# A helical minibinder against a Chryseobacterium immunity protein

This site on an Immunity protein 35 domain-containing protein from Chryseobacterium poses a mixed chemical problem. Aromatic and aliphatic side chains lie among lysines, hydroxyl groups and exposed loop backbone, so a binder must cover greasy surface while finding partners for the polar groups it shields from water. All structures and outcomes described here are computed predictions, not experimental measurements.

Target sequence: MLSNIEIISVAKDYIKKLSQKWEIELTIAEERSIQKEYGMVFYFNSKKFVEDKIEKAKLIGCSPFLVENKTGKIVVFGTNRSIDYYIQEYEAGRWPDITRLSDLE

Starting binder, 83 residues: SEEETDENLTEEEKAAILTRARKKARRLNRALDKKEASLRSIRRGARRLYRFLKRKFPKARGNPDLINVVSSLLSILRVIKQQ

The predicted pose of the binder on its target:
């Protein structure tokens, strides 16, 4: 079972890898993190938006993600619905499922 | 004429597809934000890319890069719907 420190380290490593892929400096909005008994949910965006509050730097599609405390696995949620919707679907075992990301939900 | 999907693509090929898709999604969002193209054109582009990704990745449930790109496209479509 990963500690909260280990969970945060996994999340930061994931964001570092995303930053490289996206060629944009990204950072976790740590104050928005959500503790759960099975892990922790993280939000992120461009460093300019999160730290400097530069609105022009705000990115779309920065999907919140869960780090599972038993496995360290990343589970990525969507941005088209509330975080509560995705948490509920994850806990019910119905998420992830790409077919439910349609614009008609 | 069988279509290549995530079942027979290499990890490098999948990553390349998702990188190109992410860049296309960013271009669509910039066009929406700067009003450089019609809403109909942007919606069509976003829906076409979304359908392409669903066809290419029928079994890639839980792929973080895929979900991030799809989330971007659905966010674009949501903004247009609210217009």
């Amino acid at each position: 079972m990963l500690s909260n420190i280990e969970i945060i380290s996994v999340a930061k490593d994931y964001i570092k890898k995303l930053s490289q892929k996206w060629e944009i400096e990204l950072t976790i909005a740590e104050e928005r993190s959500i503790q759960k008994e099975y892990g922790m949910v993280f939000y992120f965006n461009s460093k300019k938006f999160v730290e400097d509050k530069i609105e022009k730097a705000k990115l779309i599609g920065c999907s919140p993600f869960l780090v599972e405390n038993k496995t360290g696995k990343i589970v990525v949620f969507g941005t088209n619905r509330s975080i509560d919707y995705y948490i509920q679907e994850y806990e019910a075992g119905r998420w992830p499922d790409i077919t439910r990301l349609s614009d008609l939900e | 004429s069988e279509e290549e999907t995530d079942e027979n693509l290499t990890e490098e090929e999948k990553a390349a597809i998702l990188t190109r898709a992410r860049k296309k999604a960013r271009r669509l969002n910039r066009a929406l934000d700067k009003k450089e193209a019609s809403l109909r054109s942007i919606r069509r582009g976003a829906r076409r890319l979304y359908r392409f990704l669903k066809r290419k990745f029928p079994k890639a449930r839980g792929n973080p890069d895929l979900i991030n790109v799809v989330s971007s496209l659905l966010s674009i479509l949501r903004v247009i719907k609210q217009q």

The binder meets the target mainly through helices 1 and 3. Each mutant is made from the best design so far and compared with it. Target residues are always marked as such, and all others belong to the binder.

## Helix 3 and the patch at target Lys21 and Trp22

Val70Trp is flagged for a predicted loss of affinity. Val70, on helix 3, rests against target Leu101, whereas the mutant cannot be placed reliably on the target. An indole ring is probably too large for a space that suits valine, and the binder keeps Val70.

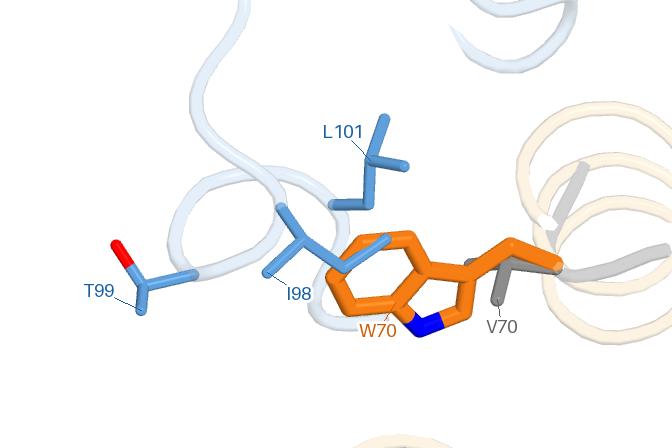
Val70Trp laid onto the earlier design's pose, with the old side chain in gray, the new one in orange, and target Ile98, Thr99 and Leu101 in blue. In every panel, a dashed line is a polar contact in that particular model; the text counts only contacts that most of the models share.

Predicted binding strength for the Asp65Asn mutant is far lower than for the best design so far. Asp65, on helix 3, forms a salt bridge with target Lys21. Asparagine has nearly the same shape but no charge, and the mutant yields no dependable complex, which suggests that the charge matters. Asp65 stays.

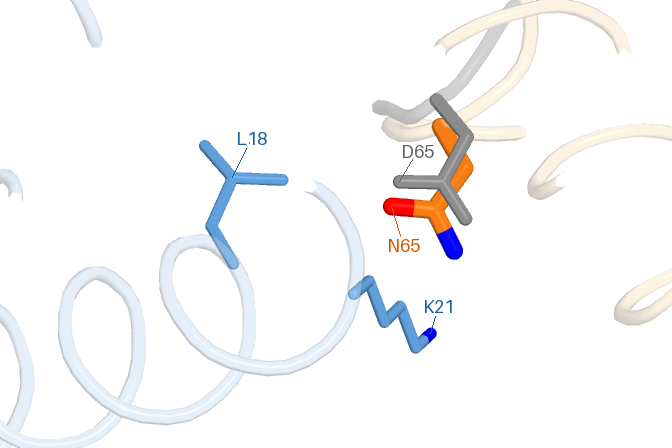
Asp65Asn beside target Leu18 and Lys21.

With Asn68Lys introduced, the computed affinity falls sharply. From helix 3, Asn68 hydrogen-bonds to target Tyr14 and Ser63, including the latter's backbone, and lies against target Trp22. The mutant's binding mode is uncertain. A short amide can both donate and accept hydrogen bonds, a role that a long, charged donor probably cannot fill, so Asn68 is retained.

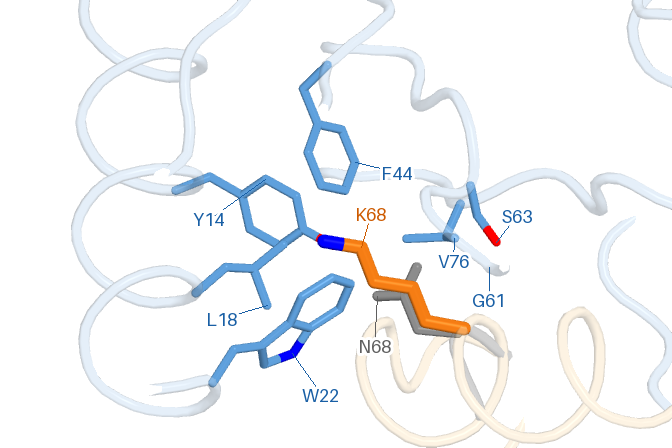
Asn68Lys laid onto the earlier pose, among target residues including Tyr14, Trp22 and Ser63.

The modelled effect of Arg22Lys on binding is strongly detrimental. Arg22, on helix 1, donates a hydrogen bond to the backbone of target Lys21 and leans on target Trp22. Lysine preserves the charge, yet no trustworthy arrangement of the complex emerges. In this design, arginine's reach or its flat guanidinium group appears to matter, and the substitution is dropped.

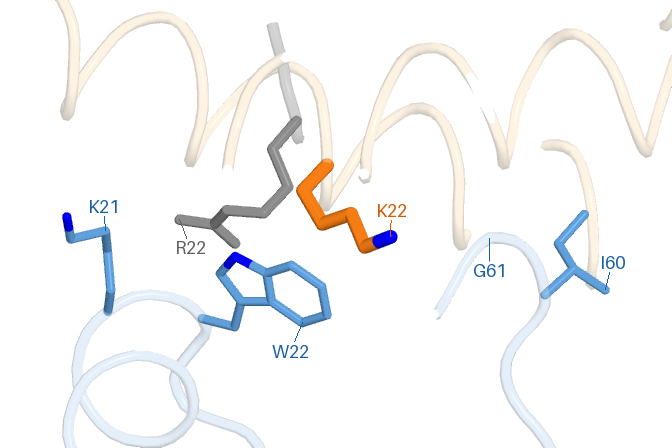
Arg22Lys with target Lys21, Trp22, Ile60 and Gly61.

Relative to the best design so far, Ile67Ser is predicted to strongly disfavor complex formation. Ile67, on helix 3, covers target Val76 on a strand, while the serine mutant has no well-defined placement. A small hydroxyl side chain presumably leaves that nonpolar surface poorly covered. Ile67 remains.

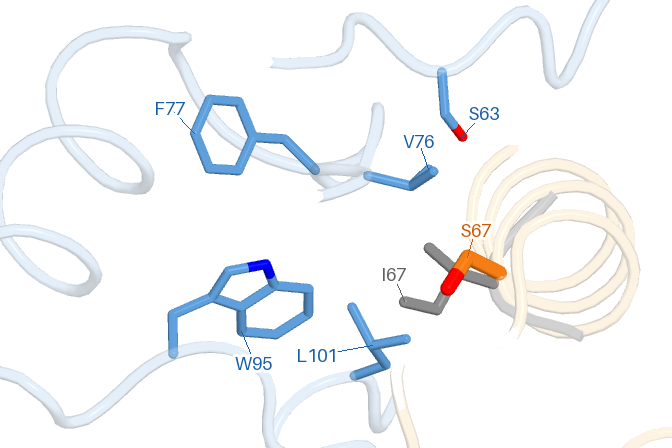
Ile67Ser laid onto the earlier pose, near target Val76, Phe77 and Leu101.

The Ile67Val mutant is expected to be a weaker binder than the best design so far. Valine still reaches target Val76, and the penalty is smaller than with serine. Hydrophobic character seems to preserve part of the interaction, although having one carbon fewer probably loosens the fit. The starting design still stands.

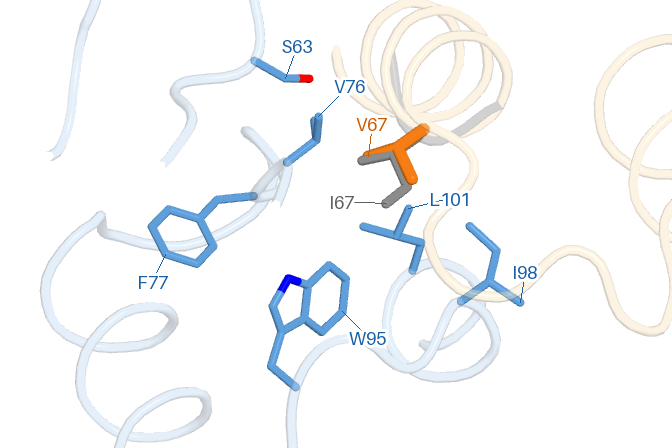
Ile67Val near target Val76, Phe77, Ile98 and Leu101.

## Along helix 1, and the contact with target Val76

Asn29Glu is flagged as leaving predicted affinity about unchanged. Asn29, on helix 1, sits against target Ile60. Glutamate keeps that contact and adds a hydrogen bond to the same residue's backbone, but Arg22 loses its bond to the backbone of target Lys21. The gain and loss may cancel, and the substitution is not adopted.

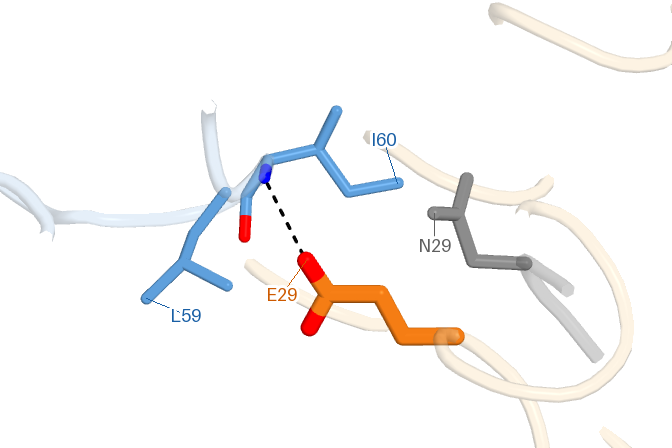
Asn29Glu beside target Leu59 and Ile60.

Computed binding strength for the Lys34Asn mutant is far higher than for the best design so far. Neither side chain at this helix 1 position makes a lasting contact with the target, so direct contacts do not explain the result. Elsewhere, Tyr50 gains a hydrogen bond to target Glu105, Lys54 meets target Leu101, and Ala60 forms a backbone-to-backbone hydrogen bond with target Thr99, while Leu74 leaves target Asn80. The substitution may alter how the whole binder seats. Asn34 is carried forward.

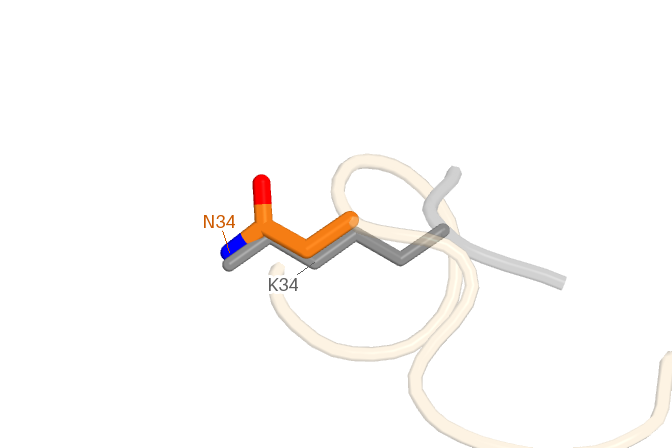
Lys34Asn, with no target residue near enough to be drawn.

With Ile67Leu introduced, predicted affinity falls. In the best design so far, Ile67 touches both target Val76 and target Leu104. Leucine keeps only the former, and the backbone bond between Ala60 and target Thr99 disappears. Taken with serine and valine, this suggests that the position depends on isoleucine's branching as well as its size and hydrophobicity. Ile67 is kept.

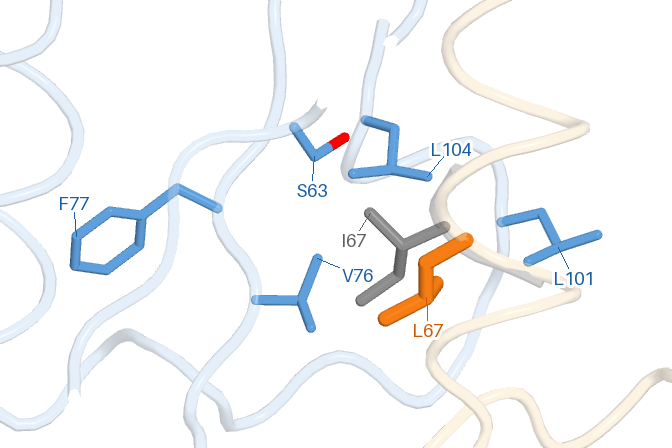
Ile67Leu near target Val76, Leu101 and Leu104.

The predicted effect of Asp33Val on binding is favorable. Asp33, on helix 1, has no steady partner, whereas valine nestles against target Lys56 and Ile60. One turn away, Asn29 gains hydrogen bonds to the backbone of target Lys58 and Ile60, plus contact with target Leu59. A small hydrophobic group plausibly suits the isoleucine and the lysine's hydrocarbon stem, helping helix 1 settle against this loop.

Helix 3 gives up a little in exchange: Asn68 loses a hydrogen bond to target Ser63, Ser71 its contact with target Gly61, and Ser72 its packing against target Ile60. Val33 is carried forward alongside Asn34.

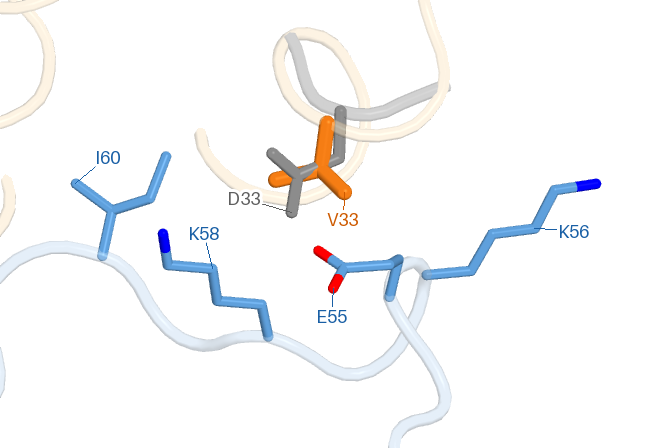
Asp33Val with the old binder laid onto the new pose, beside target Glu55, Lys56, Lys58 and Ile60.

Relative to the best design so far, Asn29Asp is modelled as disfavoring complex formation. Aspartate holds on to target Ile60 but loses the backbone bond to target Lys58 and the contact with target Leu59. Arg30 gains bonds to the backbone of target Lys56 and Lys58, yet Asn34 leaves target Lys56, and Asn68 and Ser72 lose bonds to the target backbone. A carboxylate cannot donate hydrogen bonds as an amide does, which may matter now that the loop is more closely engaged. Asn29 stays.

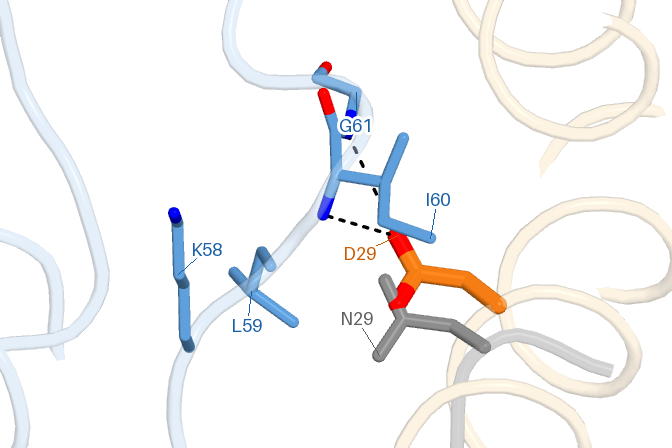
Asn29Asp alongside target Lys58, Leu59, Ile60 and Gly61.

## Around target Trp22, Lys56 and Ile60

The Ser72Gln mutant is predicted to bind about as well as the best design so far. Ser72, on helix 3, hydrogen-bonds to the backbone of target Ile60, and glutamine instead lies against target Gly61. The exchange appears roughly even, so serine remains.

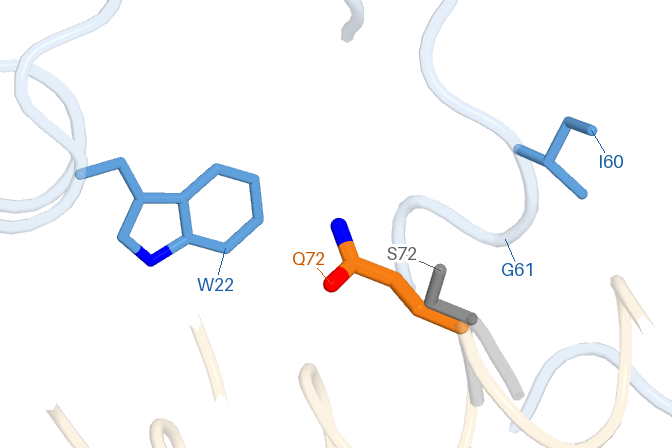
Ser72Gln with target Trp22, Ile60 and Gly61.

Arg22Lys, now in the design carrying Val33 and Asn34, is flagged as roughly neutral for predicted affinity. Lysine stays against target Trp22 but gives up arginine's backbone bond and packing with target Lys21, against which Asp65 also stops packing. The same substitution is very costly in the starting design, so the contacts acquired since may make this position less critical. Arg22 is retained.

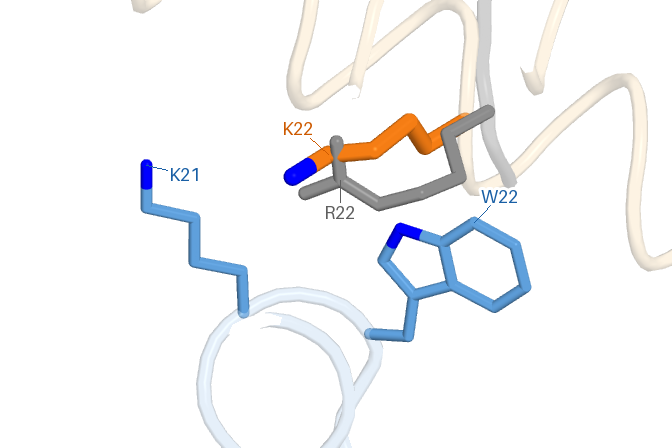
Arg22Lys beside target Lys21 and Trp22.

Modelled binding strength for the Asn34Trp mutant is far lower than for the best design so far. Both side chains touch target Lys56. With tryptophan, however, Asn29 loses its hold on target Lys58 and Leu59, and Leu32 parts from target Ile60. New contacts from Leu66 to target Ile98 and from Leu74 to target Leu101 do not compensate. Since asparagine outranks both lysine and tryptophan, a compact residue may help helix 1 seat, and Asn34 stays.

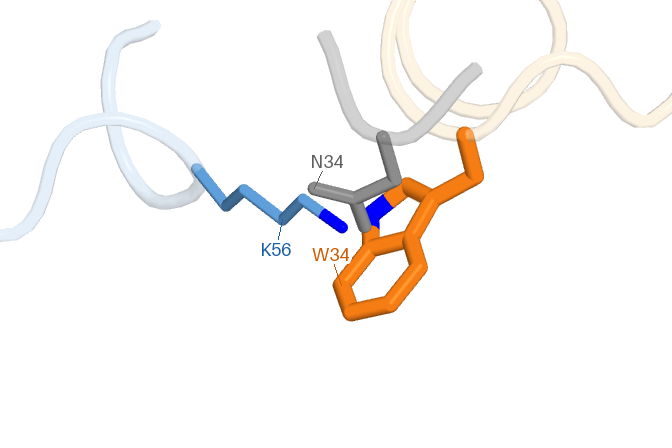
Asn34Trp next to target Lys56.

With Ser72Met introduced, predicted affinity rises. Serine's bond to the backbone of target Ile60 gives way to methionine lying against target Trp22, and Ala25 and Val69 close in on the same ring. Asn68 switches from the backbone of target Ser63 to its side chain, Asn29 loses its bond to target Lys58, and Ile76 leaves target Ile60.

A flexible thioether is a good partner for an aromatic ring. Glutamine is similar in length but brings no gain, so nonpolar character is the likelier cause than reach alone. Met72 joins the best design so far.

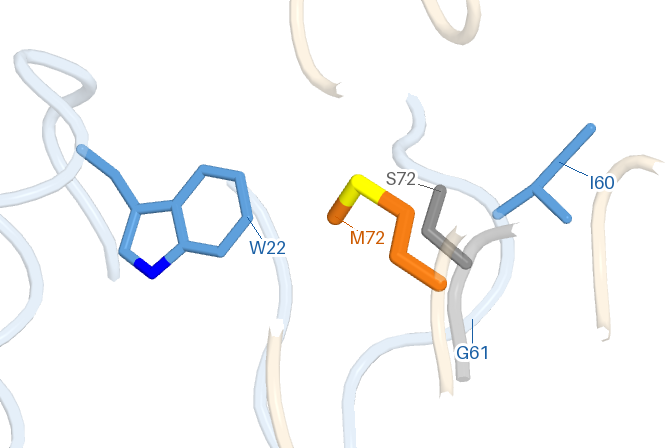
Ser72Met with target Trp22, Ile60 and Gly61.

## Near target Leu101 and Asn80

The computed effect of Phe57Ile on binding is about neutral. In this binder loop, phenylalanine and isoleucine each only graze target Leu101, so the swap probably changes little buried interface. Phe57 is left in place.

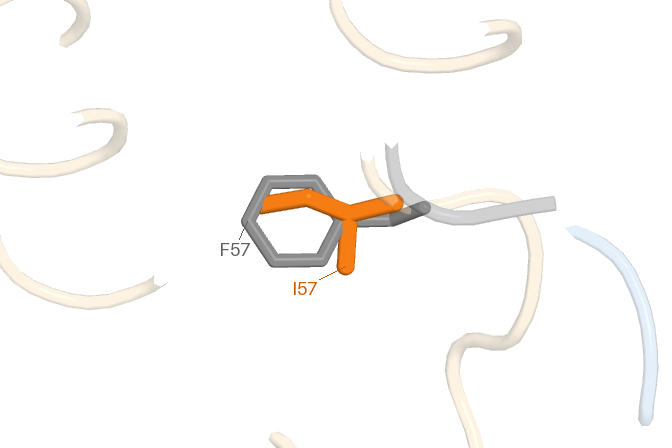
Phe57Ile, with no target residue close enough to appear.

Relative to the best design so far, Arg78Glu is predicted to leave complex formation largely unaffected. Arg78, on helix 3, hydrogen-bonds to target Asn80 and the backbone of target Thr79, while glutamate merely brushes target Asn80. Elsewhere, Arg61 gains a salt bridge with target Asp97. That may offset the loss, or the original bonds may contribute little. The substitution is not carried forward.

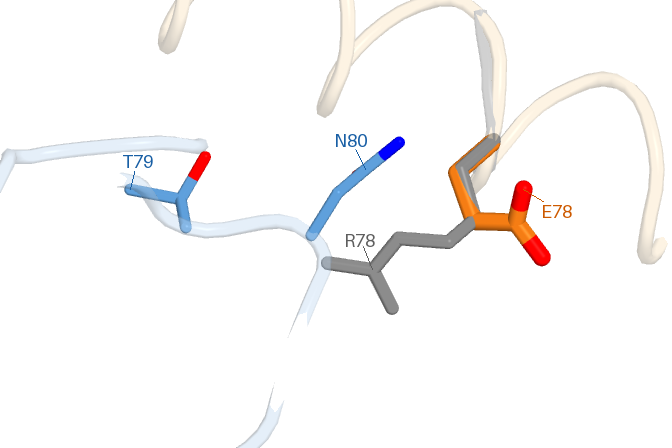
Arg78Glu beside target Thr79 and Asn80.

## The polar contacts of helix 1

The Asn29Glu mutant, made in the Met72 design, is expected to be a weaker binder than the best design so far. Both side chains touch target Leu59 and Ile60 and bond to the latter's backbone, so local contacts do not explain the drop. Farther off, Arg22 loses packing with target Lys21, and Ala25 and Arg26 lose their interactions with target Trp22. Pro64 gains contact with target Tyr14, and Asn68 with target Trp22 and the backbone of target Ser63. Glutamate is tolerated in the starting design, so its cost may depend on how helix 1 is seated. Asn29 is kept.

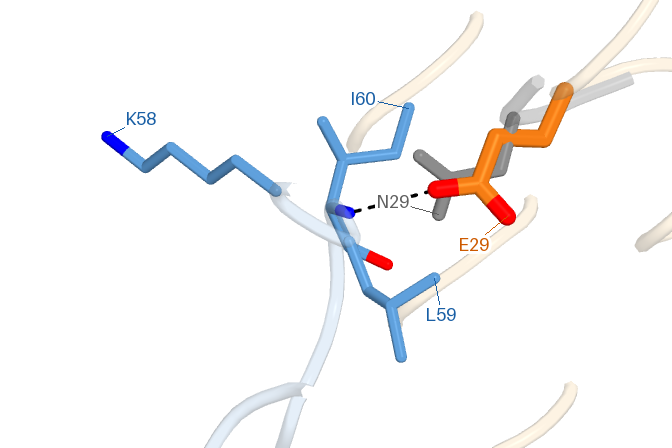
Asn29Glu alongside target Lys58, Leu59 and Ile60.

Arg22His is flagged for a predicted loss of affinity. Histidine still touches target Lys21 and Trp22 but lacks arginine's backbone hydrogen bond. Ala25 and Val69 both lose contact with target Trp22, although Lys23 gains a salt bridge with target Glu23. Lysine can forgo the same hydrogen bond without penalty in one earlier design, so disturbed packing around the tryptophan seems the better explanation. Arg22 remains.

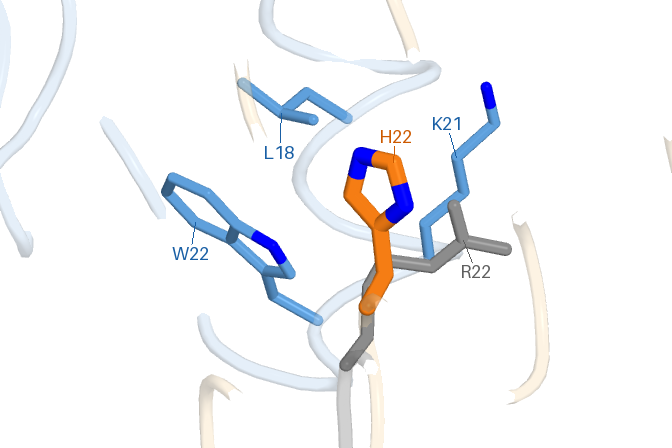
Arg22His with target Leu18, Lys21 and Trp22.

## The whole interface

The best design overall carries Asp33Val, Lys34Asn and Ser72Met. It is predicted to bind far better than the starting design, and its interface is modelled with confidence.

Final binder: SEEETDENLTEEEKAAILTRARKKARRLNRALVNKEASLRSIRRGARRLYRFLKRKFPKARGNPDLINVVSMLLSILRVIKQQ

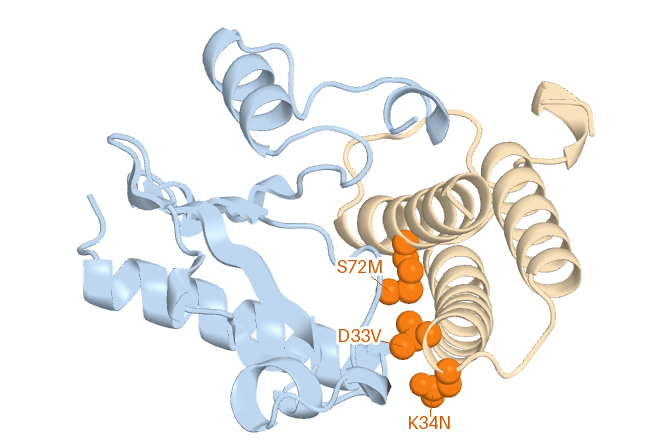
The final complex, with the target in pale blue, the binder in pale orange and the side chains that differ from the start as orange spheres.

On helix 3, the predictions favor a negative charge at position 65 for target Lys21 and a short amide at 68 for target Tyr14 and Ser63. Around these they favor closely fitted nonpolar side chains: isoleucine at 67 against target Val76 and Leu104, valine at 70 against target Leu101, and methionine at 72 against target Trp22.

On helix 1, they favor a neutral amide at 29 for the loop around target Ile60, a small hydrophobic residue at 33, and a compact asparagine at 34. Arginine is the safest choice at 22, where tolerance of lysine depends on the rest of the design. Positions 57 and 78 each accept the one substitution tried.

The predictions argue against tryptophan at 34 or 70, lysine at 34 or 68, histidine at 22, loss of the charge at 65, a smaller or differently branched residue at 67, and a carboxylate at 29 once helix 1 lies closely along the target loop.